Biochemist: The target is an HPt domain-containing protein from Alphaproteobacteria: MSVVRRFYPEVSLRDLIGEPGGIKIGAALEQASANIEMMRDDGMAAIDAKIAKLQSLTANDNLDDLASCYPISDEIFAEAGAFGLTEVSRVAHSLCSLLSAESLLLVPRQAVRVHLEAMVALRSAAISNSPALRTAVLAELTRLSARFAT

The starting minibinder is: SEEDPIDLKPLLLPGFEDEFDVEAYAPMKDGKPIARVRAPKKRAQFIRSRAKFMLKIFFPGTEITDDDVEIIS

Modelled complex:
Amino acid sequence: MSVVRRFYPEVSLRDLIGEPGGIKIGAALEQASANIEMMRDDGMAAIDAKIAKLQSLTANDNLDDLASCYPISDEIFAEAGAFGLTEVSRVAHSLCSLLSAESLLLVPRQAVRVHLEAMVALRSAAISNSPALRTAVLAELTRLSARFAT
Amino acid sequence: SEEDPIDLKPLLLPGFEDEFDVEAYAPMKDGKPIARVRAPKKRAQFIRSRAKFMLKIFFPGTEITDDDVEIIS
């Protein structure tokens, strides 16, 4: 059995676009989807590793560690969206907004924690497989974030 | 024109389609991909991050930088 779960594109979009006057939008989108599927296992592992890194960086009160979370959350935002993890992407975007506060001293640590718990929950098999549960996680995050809003 | 668009919007901003006024395509210019994204300037940071990642998916093995994303407002 092949273990090719790493990125191995067979035909790049550049090859399809290079065809004079005849590029087919359907074929180009189909190739992009195939590239995403070849990357999926490695992409999911990378996203999970980044979520774990965020948990590690927020396990203490170190403000430099908290500041380091912004670029990691930005990567999760970009990557999760590409793999169809739209709810994870929305939580990562919300965390970026939270960490963009004028001073990190003003960022409620409970708000950061519930964002990370939401990411973890959305990555669990039970929740990720249920659109209703994913929606419920986002709704709960919104309610909790409103309680921490200043 | 050599800049015939491929609509990348569904791949570029999944889950944000209703929150951004964004249109995106990836023409080739001088043998290099360029993502041209019509979007509000206030959203440029988020759009650039997503567009760069999508270009890496569309053009594997190509180095993608901020200059490969053109925000059109």

All structures and effects on binding here come from computation, not from experiment.

What happens with F58→P + P60→V?

Structural biologist: F58, in the binder's second helix, rests against target A32, while loop residue P60 only grazes target N35. Computed binding goes down, so the starting design remains the current lead. The model cannot place the variant reliably. Proline removes an aromatic ring and may distort the helix, though either edit could be responsible.

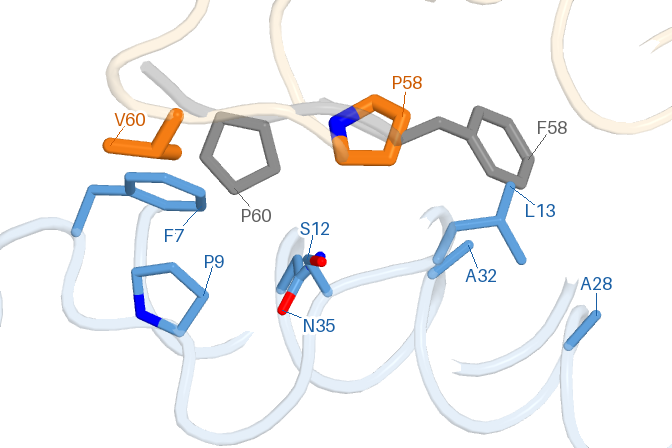
F58→P + P60→V overlaid on the earlier pose near target A28, A32 and N35, with old side chains gray, new ones orange and target residues blue. The close-ups each come from a single predicted structure, whose polar contacts are dashed; the discussion ignores those that don't recur across predictions.

Biochemist: How about F16→W?

Structural biologist: This loop phenylalanine nestles among target F77, S89, R90 and H93. The edit is predicted to destabilize the complex and is dropped. No dependable pose emerges, but the site may suit a single ring better than tryptophan's bulkier indole.

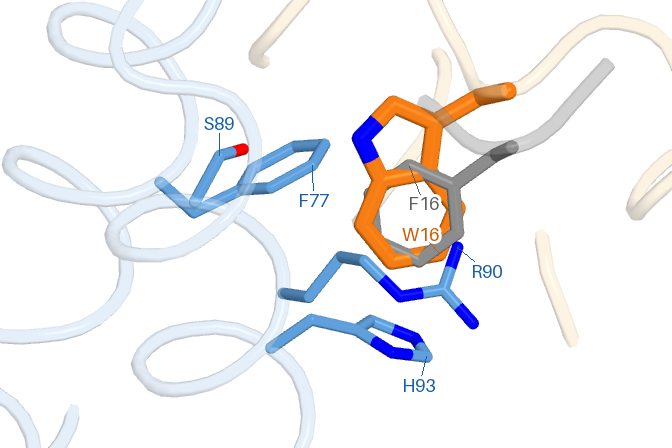
F16→W with target F77, S89, R90 and H93.

Biochemist: And F53→R + T62→Y?

Structural biologist: F53, in the second helix, lies against target A78, E79, A82 and F83; loop residue T62 just brushes target R14. This design is less likely to bind, by the model, and is set aside. Its placement is uncertain. Burying a charge on that mostly nonpolar patch could be costly, although T62→Y may contribute.

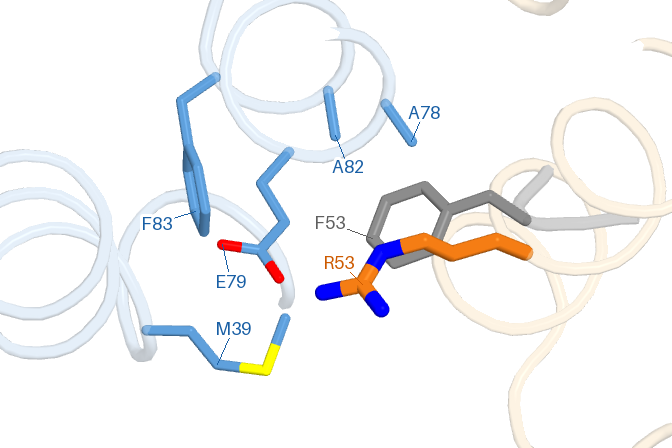
F53→R with target A78, E79, A82 and F83.

Biochemist: What does L11→F + S49→D do?

Structural biologist: L11, in the first helix, hardly reaches target L29, and S49, in the second, hydrogen-bonds to target D74. The pair is expected to reduce affinity, so neither edit is kept. There is no trustworthy pose, but aspartate at 49 would face another carboxylate, making repulsion a plausible cause.

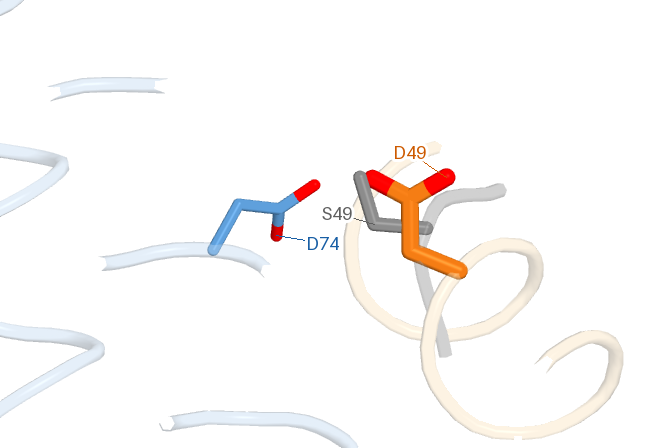
S49→D beside target D74.

Biochemist: Suppose L11→F + P14→E.

Structural biologist: L11 again starts with only a glancing contact to target L29, and loop residue P14 sits against target G81. Computed binding goes up, and this becomes the current lead. F11 now packs against L29, and E14 hydrogen-bonds to target T86. The binder shifts, bringing its I6 onto target A28 and drawing its M54 away from target A82. Better nonpolar contact and the new hydrogen bond could both help. The result also points toward S49→D as the previous design's problem.

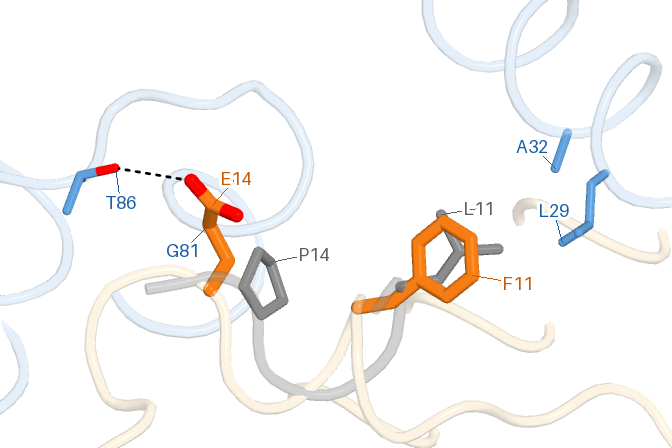
L11→F + P14→E with target L29, A32, G81 and T86.

Biochemist: From there, what about E14→R + E23→Y?

Structural biologist: E14 makes that hydrogen bond to target T86, while E23, on the first strand, has no lasting contact with the target. The pair is predicted to destabilize the complex greatly, and the current lead stands. The model finds no convincing arrangement. Arginine cannot accept a hydrogen bond as glutamate does, which may matter, but the edits aren't separated.

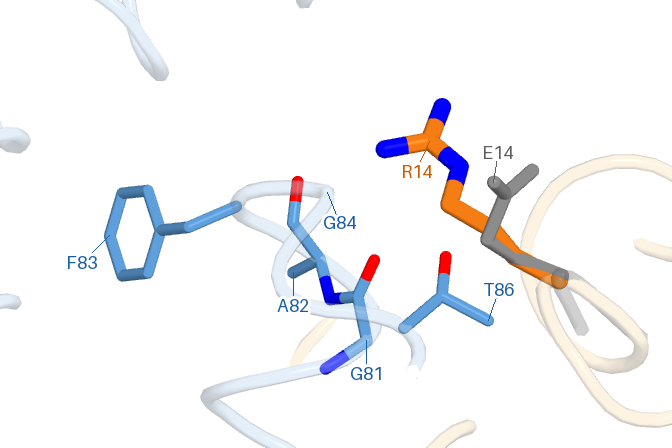
E14→R overlaid on the earlier pose near target G81, A82 and T86.

Biochemist: How does M28→E + F53→M fare?

Structural biologist: In the current lead, loop residue M28 makes no consistent target contact, and F53 covers target E79, A82 and F83. Computed binding is essentially unchanged, so the edits aren't adopted. M53 holds the same patch and adds target A78, E28 stays unengaged, and a shift in pose takes binder I6 off target A28. Position 53 seems to need nonpolar bulk more than a ring.

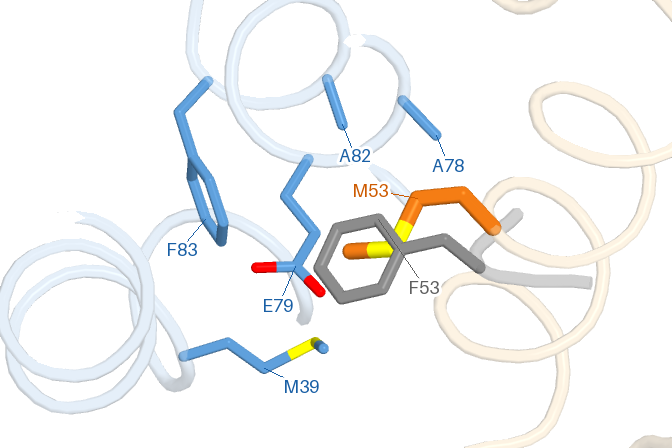
F53→M with target A78, E79, A82 and F83.

Biochemist: What about R50→Q alone?

Structural biologist: R50, in the second helix, lies along target F77 and A78 and hydrogen-bonds to target S89. With glutamine the design is far less likely to bind, by the model, so arginine stays. No reliable pose is found. Glutamine is shorter and uncharged, and probably cannot both cover that surface and reach S89.

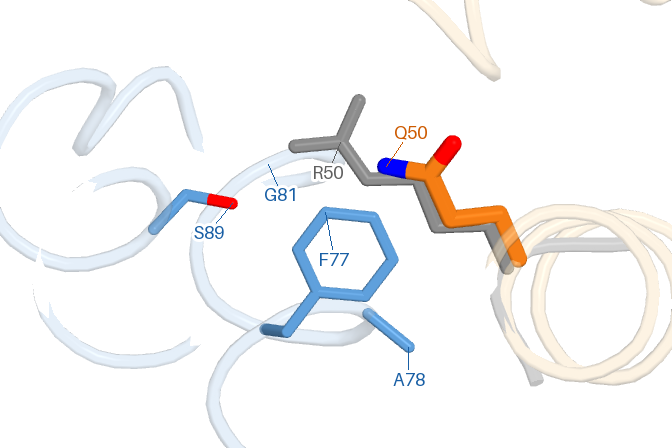
R50→Q overlaid on the earlier pose near target F77, A78 and S89.

Biochemist: And P5→M + I57→Y?

Structural biologist: Loop residue P5 skims target I25. I57, in the second helix, fits against target A32, I36 and M39, with a backbone hydrogen bond to target N35. Computed binding goes down sharply, and both edits are discarded. The binder's position becomes unclear. Tyrosine may be too large and polar for that hydrophobic site, though losing the proline could also hurt.

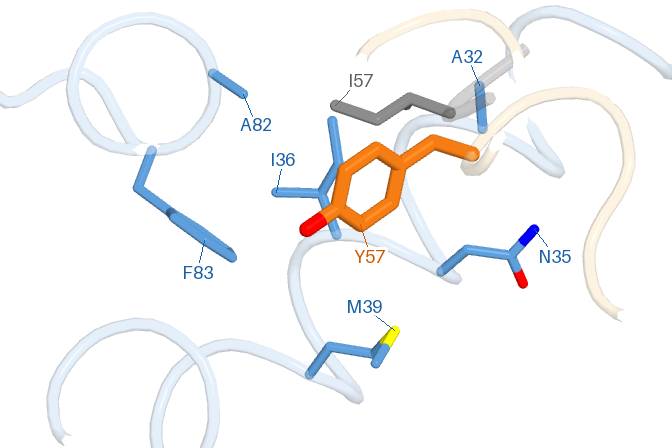
I57→Y with target A32, N35, I36 and M39.

Biochemist: What comes of R36→K?

Structural biologist: R36, on the binder's second strand, has no stable contact with the target. The edit is expected to enhance affinity and joins the current lead. K36 lies against target I17, hydrogen-bonds to its backbone and forms a salt bridge with target E19. The pose also moves, so that binder D4 pairs with target R14 and binder F20 meets target F77. The gain could come from lysine's own contacts or from that repositioning.

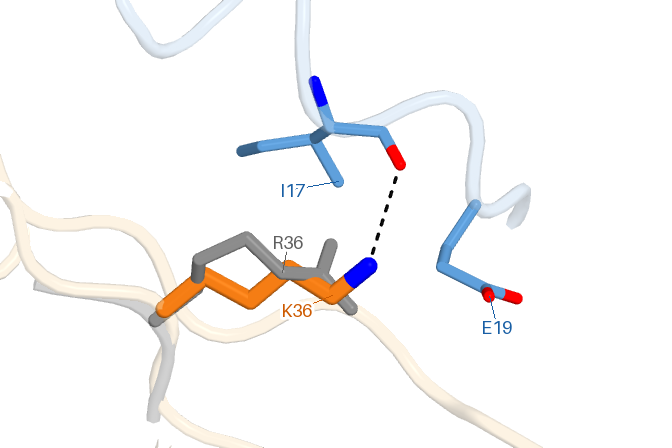
R36→K near target I17 and E19, with the old binder overlaid on the new pose.

Biochemist: Then K29→I + M54→W?

Structural biologist: Loop residue K29 leans on target E19, and M54, in the second helix, scarcely meets target A82. This pair is predicted to stabilize the complex substantially, giving a new current lead. W54 packs against target I36 and A82, while I29 has no persistent contact. Binder D4 moves from target R14 to I25, binder E14 engages target G81 and T86, and binder F20 leaves target F77 and H93. Tryptophan filling underused hydrophobic space is an attractive explanation, but neither edit is tested alone.

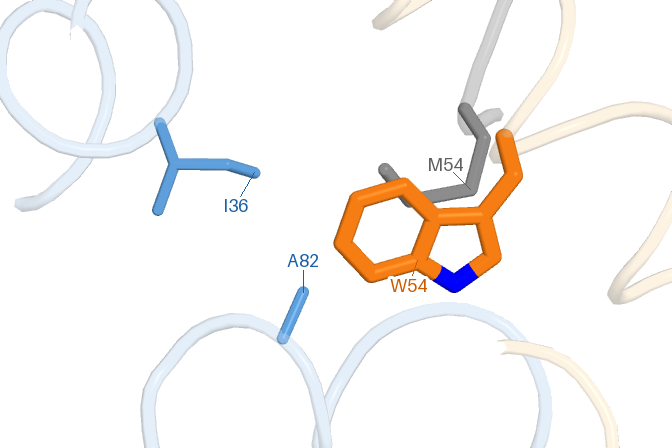
M54→W with target I36 and A82.

Biochemist: What is the effect of E14→L + G15→L?

Structural biologist: E14 touches target G81 and hydrogen-bonds to T86; its loop neighbor G15 makes a backbone hydrogen bond to target R90. The pair is expected to reduce affinity severely and is not kept. The model settles on no clear pose. Leucine at 14 cannot make the side-chain hydrogen bond, and at 15 it may prevent a backbone shape that glycine allows.

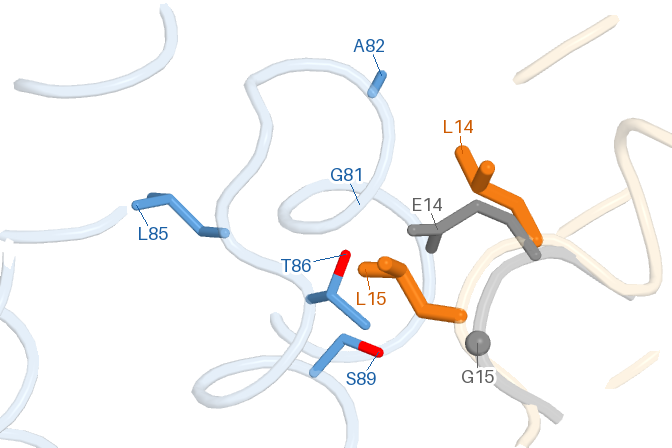
E14→L + G15→L overlaid on the earlier pose near target G81, T86 and S89.

Biochemist: What if we take the reversal K36→R?

Structural biologist: In the current lead, K36 no longer holds any steady contact with the target. With arginine, computed binding goes down, so lysine stays. The pose shifts: binder R36 and Y25 meet target F7, binder F20 returns to target H93, and binder D4 loses target I25. Lysine is favored in both comparisons, but the contacts don't explain why.

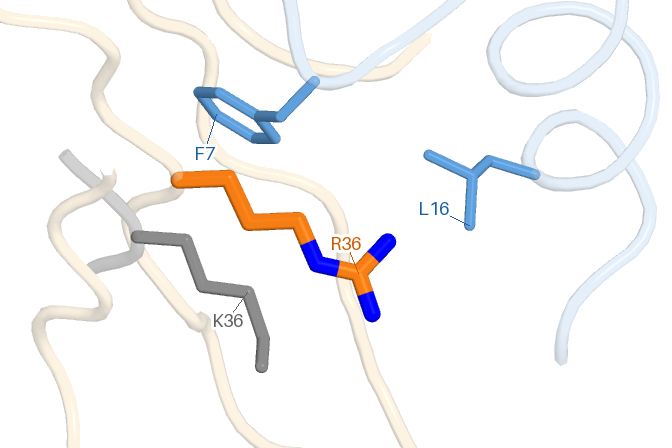
K36→R with target F7 and L16.

Biochemist: And the reversal F11→L?

Structural biologist: F11 sits against target L29. By the model, the leucine design is much less likely to bind, and F11 is retained. L11 makes no lasting contact, the binder shifts, and its G15 loses the backbone hydrogen bond to target R90. This isolates position 11: the ring's longer reach probably helps hold the neighboring loop in place.

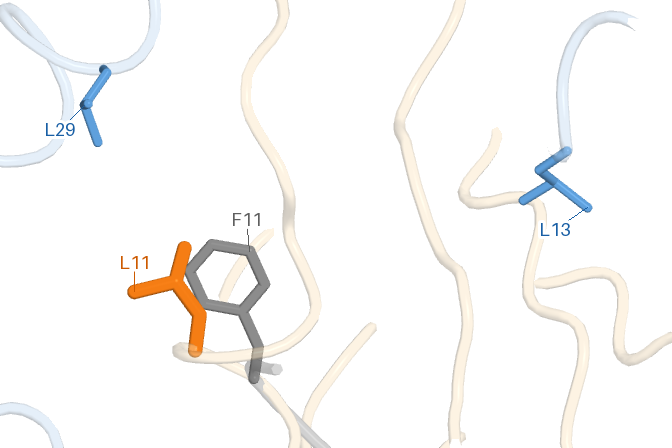
F11→L with target L13 and L29.

Biochemist: What about D7→I?

Structural biologist: Binder D7 lies in a loop, with no regular target partner. The edit is predicted to destabilize the complex markedly, so it is dropped. I7 finds no partner either, yet the pose changes. The contacts offer no explanation; perhaps aspartate supports the binder's own local structure.

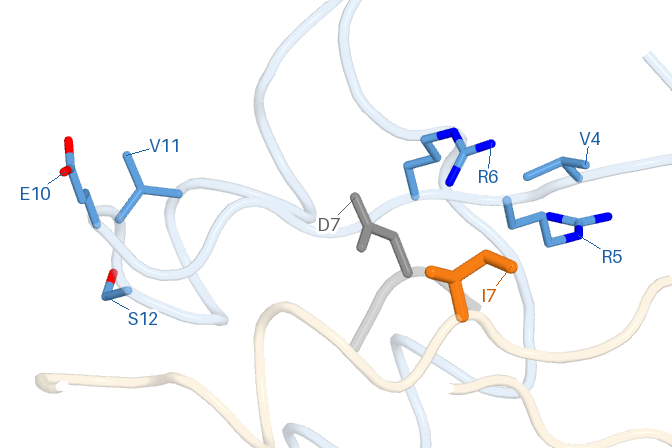
D7→I with target R5, R6, E10 and V11.

Biochemist: How does E14→K + P27→R turn out?

Structural biologist: E14 rests on target G81 and T86, hydrogen-bonding to the latter, while loop residue P27 has no sustained target contact. The pair is expected to reduce affinity, leaving the current lead in place. K14 only brushes G81 and T86, R27 reaches target I17, and binder D4 loses target I25. Losing the T86 hydrogen bond is a plausible cause, consistent with the other replacements of E14, though each came with a second edit.

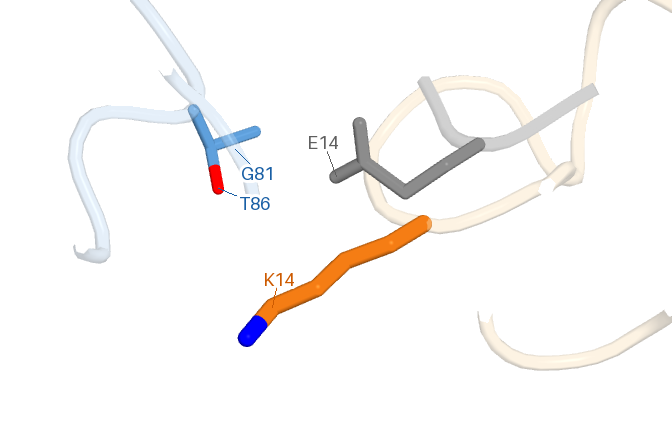
E14→K with target G81 and T86.

Biochemist: Which design is best overall?

Structural biologist: The one carrying L11→F + P14→E + K29→I + R36→K + M54→W. It has a confidently modelled interface, and its computed binding is far above the starting design's. Its sequence is: SEEDPIDLKPFLLEGFEDEFDVEAYAPMIDGKPIAKVRAPKKRAQFIRSRAKFWLKIFFPGTEITDDDVEIIS

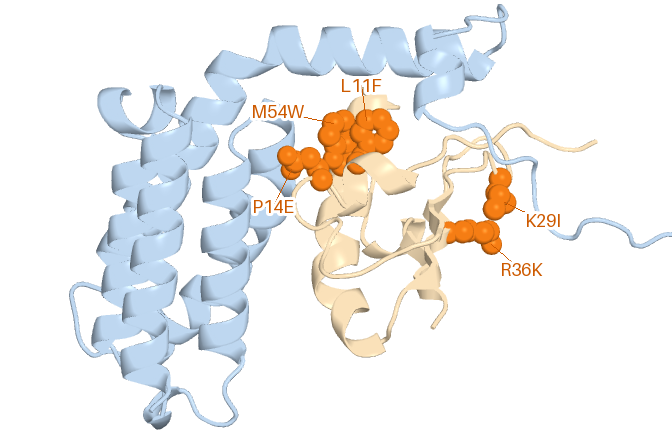
The final complex, with the target pale blue, the binder pale orange and side chains that differ from the start as orange spheres.

Biochemist: So what does this target want from a binder?

Structural biologist: The predictions favor broad nonpolar coverage of its helices, held by a few polar contacts. The binder's second helix supplies much of it: F46 against target F77, H93 and C96; phenylalanine, or apparently methionine, at 53 against A82 and F83; W54 against I36 and A82; I57 against A32, I36 and M39; and F58 against A28, L29 and A32. On that helix they also favor a long arginine at 50, reaching target F77 and S89, and a small hydrogen-bonding serine at 49, facing D74.

The first helix and following loop supply most of the rest: an aromatic F11 on target L29, glutamate at 14 for T86, glycine at 15 and an acidic E19 for R90, and F16 between F77, R90 and H93. Binder D7 and K36 are preferred despite lacking steady contacts.

Single edits argue against leucine at 11, tryptophan at 16, glutamine at 50, isoleucine at 7 and arginine at 36. Less certainly, since the evidence comes from paired edits, the predictions disfavor an acid at 49, arginine at 53, tyrosine at 57, proline at 58, leucine at 15, and basic residues or leucine at 14.